Interviewer: A phenylalanine sits among leucines and acidic residues at this site on our target, a histidine-containing phosphotransfer protein from Pentapetalae.

The target sequence is: MDADLVQMQKKLADYQNALFKEVRITQIHANLHWFSLSLSAVATGILDSQYLELHELQDESNPEFVVEVVYLFLADSEKLLDDLSRDLTQQNVEFEKAQAQAQKMKGSSCSIGAPRIKNACIEFQKFCQEKNIRGCLRYLQQMKQEFDLVKSKLKALFALEQNVVAAGGSIPKMQPIDLID

The starting minibinder, 66 residues long, is: GVKSYFVYLRKKYPTTSPKQLAYLLYMQANTDEEFEEAIRVIRENVSDPKEIEEAIEWLRRIHANN

Folding the sequences together gives this model.
Amino acid sequence: MDADLVQMQKKLADYQNALFKEVRITQIHANLHWFSLSLSAVATGILDSQYLELHELQDESNPEFVVEVVYLFLADSEKLLDDLSRDLTQQNVEFEKAQAQAQKMKGSSCSIGAPRIKNACIEFQKFCQEKNIRGCLRYLQQMKQEFDLVKSKLKALFALEQNVVAAGGSIPKMQPIDLID
Amino acid sequence: GVKSYFVYLRKKYPTTSPKQLAYLLYMQANTDEEFEEAIRVIRENVSDPKEIEEAIEWLRRIHANN
Repeated sequence: MDADLVQMQKKLADYQNALFKEVRITQIHANLHWFSLSLSAVATGILDSQYLELHELQDESNPEFVVEVVYLFLADSEKLLDDLSRDLTQQNVEFEKAQAQAQKMKGSSCSIGAPRIKNACIEFQKFCQEKNIRGCLRYLQQMKQEFDLVKSKLKALFALEQNVVAAGGSIPKMQPIDLID
Repeated sequence: GVKSYFVYLRKKYPTTSPKQLAYLLYMQANTDEEFEEAIRVIRENVSDPKEIEEAIEWLRRIHANN
């Protein structure tokens, strides 16, 4: 084989390998960032496996399914928290009404996979049943704090999802082994 | 409510899968009555009996766990 031809073939192979390595590294970094944030959210209990089920339900028939679910959860929860803040500061507090409003947020938190918000709603409803205004205000604040954490995590995950799509990938399907521990 | 949300969903996502539809309707159901209305909407608007059963089974499981 001609020595010049062998050297040119080697240069071409090196160039092709360098190009493919660069693309694959970018996709690997985007996927790793998404997995790392998802594992952290699950390990801290901010999100649970129900959130991952949302991504498994998204398909070509409704490519905006997860965005729609998250939008509904965030918008409805923000309005509900604002309404509760106003209702609990009135002179005559309607505890049954406040308990019923919290039931909606409890249900949507369970569905989105936000167990810390769900638990705060349960405690809030307990104090509503006892007509304990101080307990209600404490757990309304806890509901707000937990909601803000979930909102922050969901916004960060959406940003990483855009990076995965831009790198030519799809959101990875997580399996139990991928969620080590 | 659930019925009006279904009309919205069909305009925006006319090809939503039955499980996706069940999930989205459940997000808007606050009472047991609204939950049963979500089941009725699925039965009335999904044509494949196997898909109806799968969506309703999923919906009942989520509701029981809530």

How does the binder meet that phenylalanine?

Designer: Its second helix lays Q20, Y23 and L24 against that residue, the target's F65. All the structures and effects we discuss are computed predictions, plausible but unconfirmed by measurement.

Interviewer: What does the binder substitution S17K do?

Designer: Predicted affinity hardly changes, so the start remains the current lead. This loop serine hydrogen-bonds through its backbone to target S61. Lysine instead rests against S61 and forms a salt bridge with target D59, but losses elsewhere, including binder K12's bridge to target E68, may offset that.

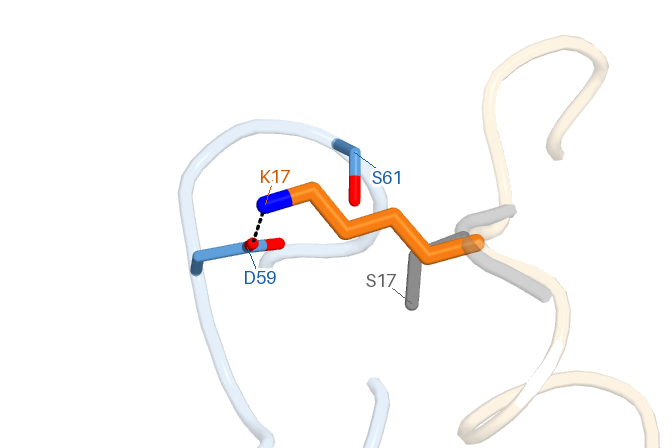
S17K near target D59 and S61, with the old side chain gray, the new one orange and target residues blue. Each close-up shows one of several predicted models, with close polar atoms joined by dashes; a bond that most other predictions lack is treated as absent in the text.

Interviewer: And Q20W, in the second helix?

Designer: That is expected to reduce affinity. Glutamine lies against target F65 and hydrogen-bonds to target D59, S61 and the backbone of L57. The mutant cannot be placed reliably, so it is only an inference that tryptophan is too bulky for that polar network.

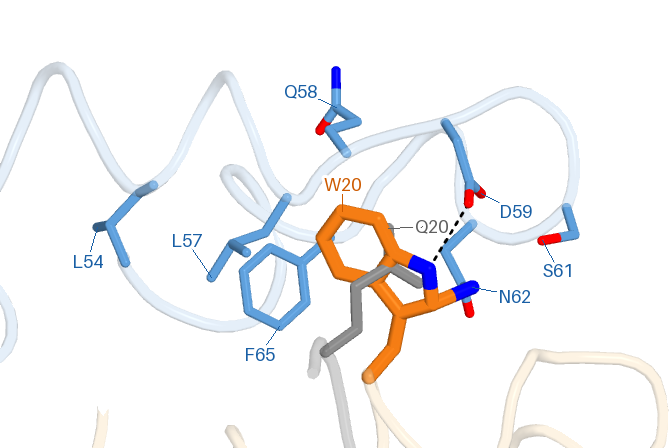
Q20W amid target L57, D59, S61 and F65.

Interviewer: What about Y13R together with N66Y?

Designer: Predicted affinity stays about level. Both are loop positions. Arginine gives up tyrosine's packing on target N62 and E64 and forms a salt bridge with target E68. Binder Y66 settles onto target K106, G107 and C110, which asparagine only grazes, and hydrogen-bonds to target Q103. However, binder K12 and Q28 lose their polar links to the target, which may cancel the gains.

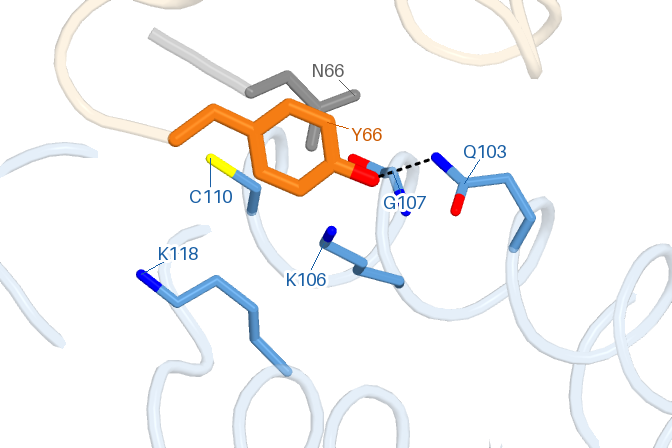
N66Y beside target Q103, K106, G107 and C110.

Interviewer: How does N30Q fare?

Designer: It is expected to leave affinity much as it is. The longer loop amide keeps its contact with target K104 and also reaches target Q103, with no evident benefit.

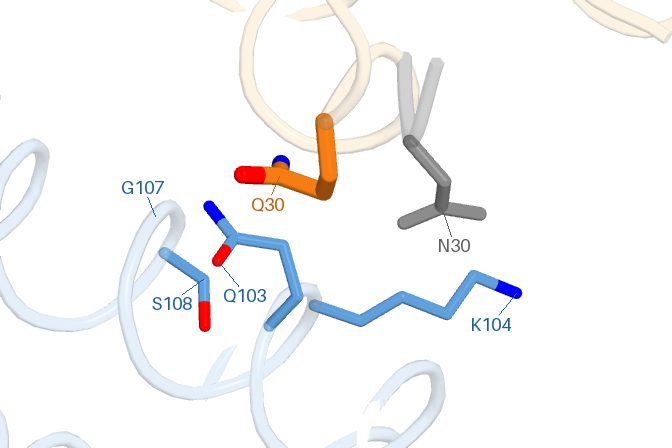
N30Q next to target Q103 and K104.

Interviewer: Back in the second helix, what of Y26R?

Designer: There is little change in predicted affinity. Tyrosine leans on target S111, whereas arginine only brushes it and target G107, suggesting that this ring contributes little.

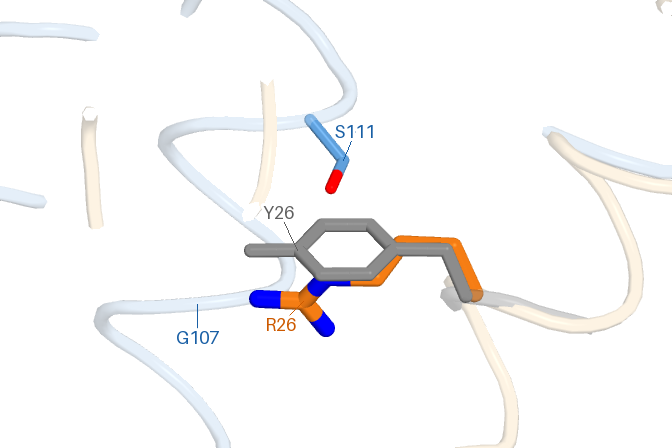
Y26R facing target G107 and S111.

Interviewer: Suppose Y26R is paired with Q20H.

Designer: Predicted affinity decreases. The mutant has no dependable bound position, so I cannot say what replaces glutamine's hydrogen bonds. Since Y26R alone is neutral, the histidine is the likelier cause, perhaps because a rigid ring cannot reach the same partners.

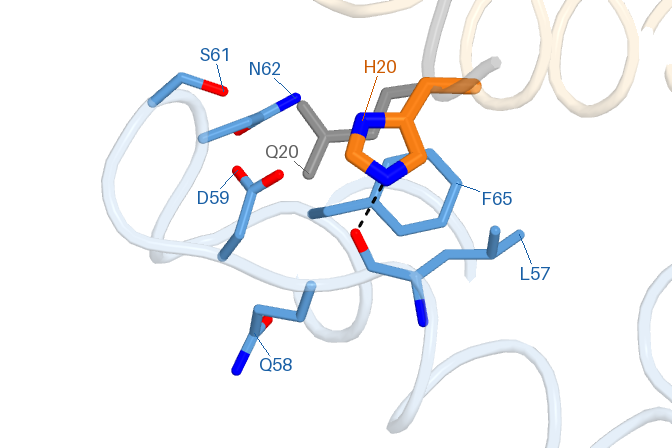
Q20H with target L57, D59, S61 and F65.

Interviewer: What happens with T16Y?

Designer: Predicted affinity increases greatly, and this mutant becomes the current lead. Threonine, in the loop before the second helix, scarcely reaches target S61 and N62. Tyrosine packs against target N62 and F65 and hydrogen-bonds to target E64. Binder T15 shifts its hydrogen bonds from S61 to N62, which binder Q20 now bonds to as well. The ring probably covers surface that threonine leaves open while helping to seat the loop.

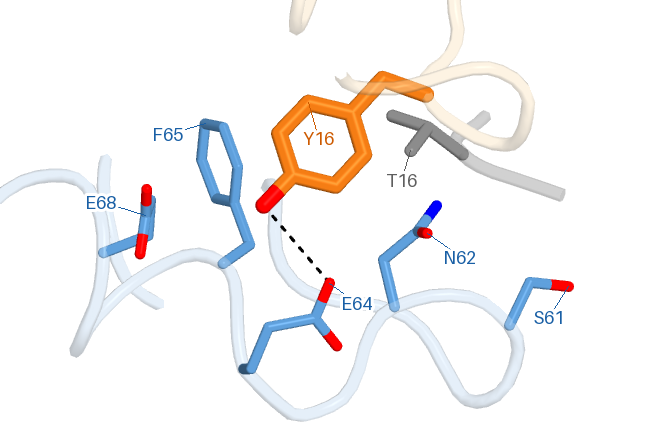
T16Y alongside target S61, N62, E64 and F65.

Interviewer: On that background, what do Q28M and N30D do?

Designer: Together they are expected to reduce affinity, so neither is kept. In the second helix, methionine cannot make glutamine's hydrogen bond to target D76. In the current lead, binder N30 hydrogen-bonds to target Q103, and aspartate trades that for a salt bridge with target K104. Either loss could be responsible.

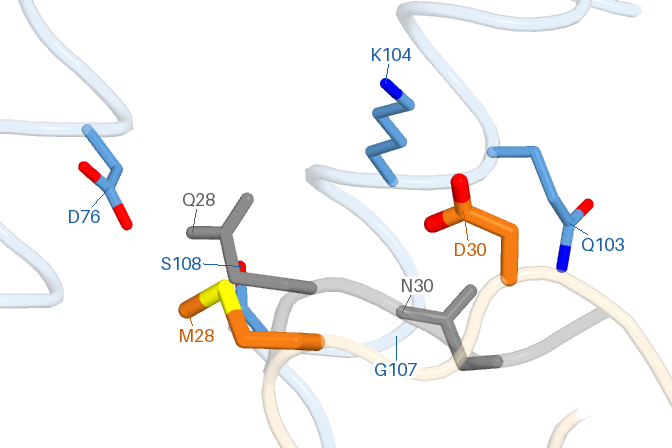
Q28M and N30D near target D76, Q103 and K104.

Interviewer: And R61K, in the fourth helix?

Designer: Predicted affinity holds steady. Both side chains form a salt bridge with target E53, so either positive charge seems to serve. The current lead retains arginine.

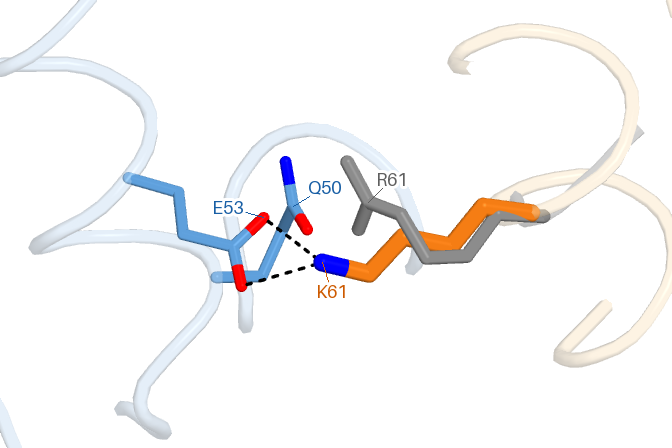
R61K opposite target Q50 and E53.

Interviewer: How about T15I?

Designer: It lowers predicted affinity. Isoleucine still touches target N62, but the hydrogen bonds that this loop threonine makes to it are gone. Both residues are branched, so the missing hydroxyl is a plausible explanation.

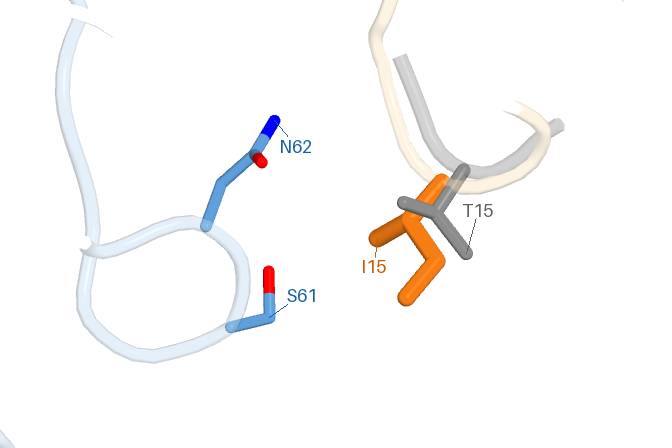
T15I by target S61 and N62.

Interviewer: What comes of combining Q20Y and N66F?

Designer: Predicted affinity decreases sharply. In the current lead, binder Q20 hydrogen-bonds to target N62 and the L57 backbone, while binder N66 rests on target K106 and C110. The mutant's placement is too uncertain to read contacts from. Another ring at position 20 fits the earlier pattern, but these substitutions are not separated.

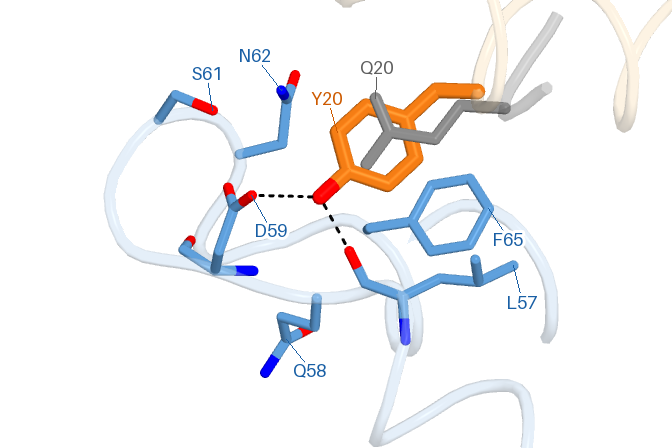
Q20Y among target L57, D59, N62 and F65.

Interviewer: What does Y16P give?

Designer: It is expected to reduce affinity substantially. Proline loses tyrosine's contacts with target F65 and E64 and only skims target N62, to which binder T15 also loses a hydrogen bond. That supports a need for reach here, though proline may also constrain the loop unfavorably.

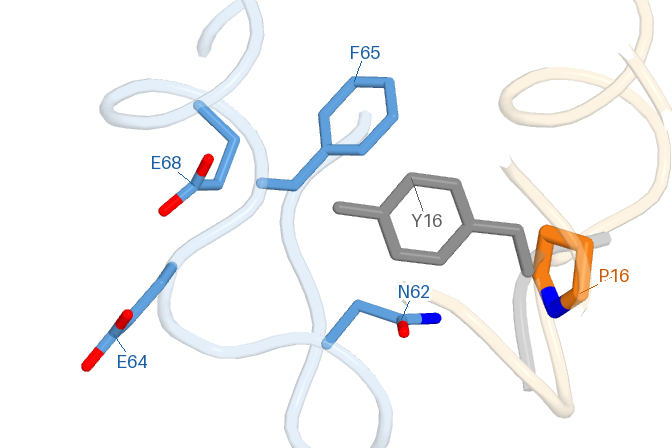
Y16P near target N62, E64 and F65.

Interviewer: And Y23M, in the middle of the second helix?

Designer: This substitution is expected to enhance affinity, and it joins T16Y in the current lead. Methionine keeps tyrosine's packing against target L54, F65 and S111, but drops target L57, V69 and the hydrogen bond to the S111 backbone. The contacts do not explain the gain, though a smaller side chain may fit more easily.

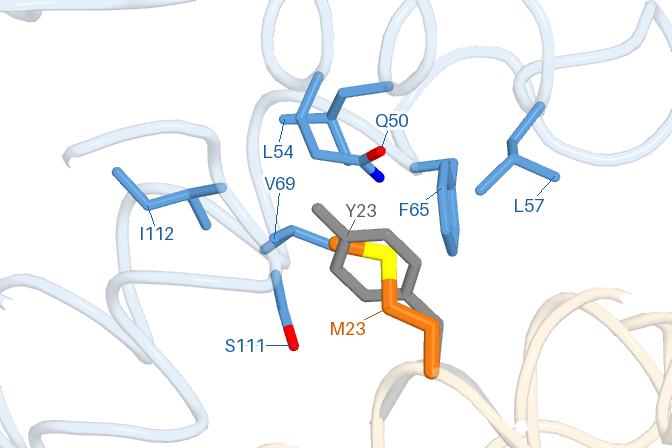
Y23M surrounded by target L54, L57, F65, V69 and S111.

Interviewer: One helical turn earlier, what does K19L do?

Designer: Predicted affinity is essentially unchanged, and lysine stays. Either residue lies against target L57, so lysine's hydrocarbon stem probably offers what leucine would.

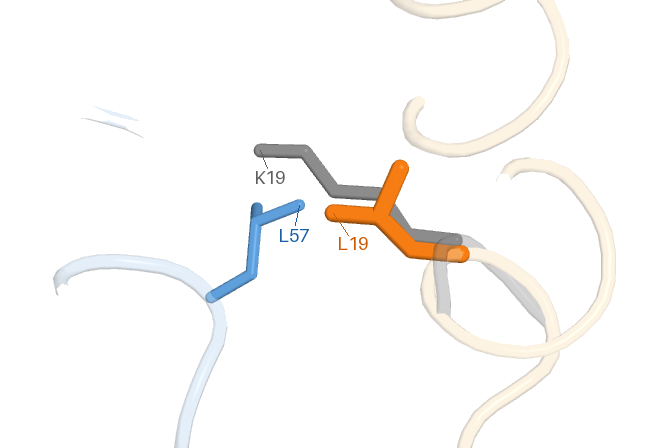
K19L against target L57.

Interviewer: What about M23H with W58V?

Designer: Predicted affinity increases, and both enter the current lead. Histidine keeps contact with target L54 and S111 and leaves target F65, while regaining target L57 and the hydrogen bond to the S111 backbone. In the fourth helix, valine packs against L57, which tryptophan hardly meets. The compact pair may nest better, but neither can be credited alone.

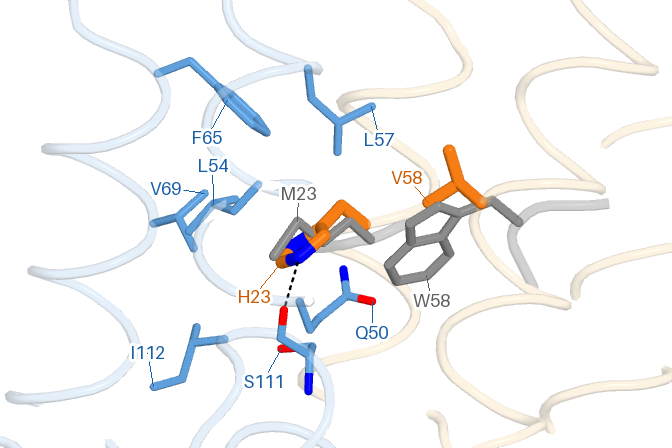
M23H and W58V with target L54, L57, F65 and S111.

Interviewer: And N66V, at the binder's C-terminus?

Designer: No real shift in affinity is expected, so asparagine remains. Valine keeps the contact with target C110 and adds target K106, but extra packing at a chain end may be worth little.

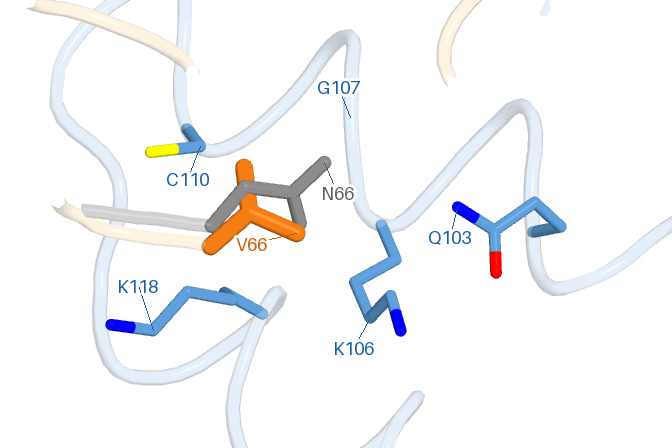
N66V close to target K106 and C110.

Interviewer: Which design ranks highest overall?

Designer: The one carrying T16Y, Y23H and W58V relative to the start, with far higher predicted affinity. Its sequence is: GVKSYFVYLRKKYPTYSPKQLAHLLYMQANTDEEFEEAIRVIRENVSDPKEIEEAIEVLRRIHANN

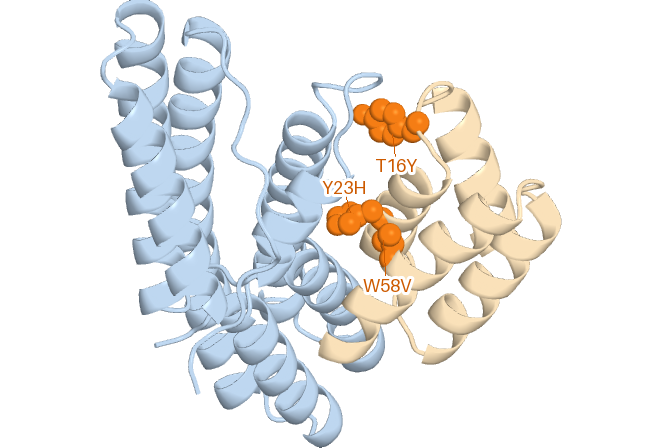
The whole final complex, with the target pale blue, the binder pale orange and side chains that differ from the start as orange spheres.

Interviewer: So what does this target want from a binder?

Designer: Around target N62 and F65, the predictions favor a tyrosine at binder position 16 for packing, with threonine at 15 and glutamine at 20 supplying hydrogen bonds. Near target L54, L57 and S111, they favor something smaller than tyrosine at binder position 23, ideally histidine paired with valine at 58.

The best design also keeps the binder's hydrophobic M27 against target V69, L72 and F73, its amides Q28 and N30 bonded to target D76 and Q103, and a positive charge at 61 facing target E53. Binder positions 17, 19, 26 and 66 look more tolerant.

The predictions argue against rings at binder position 20, proline at 16, isoleucine at 15, and Q28M combined with N30D.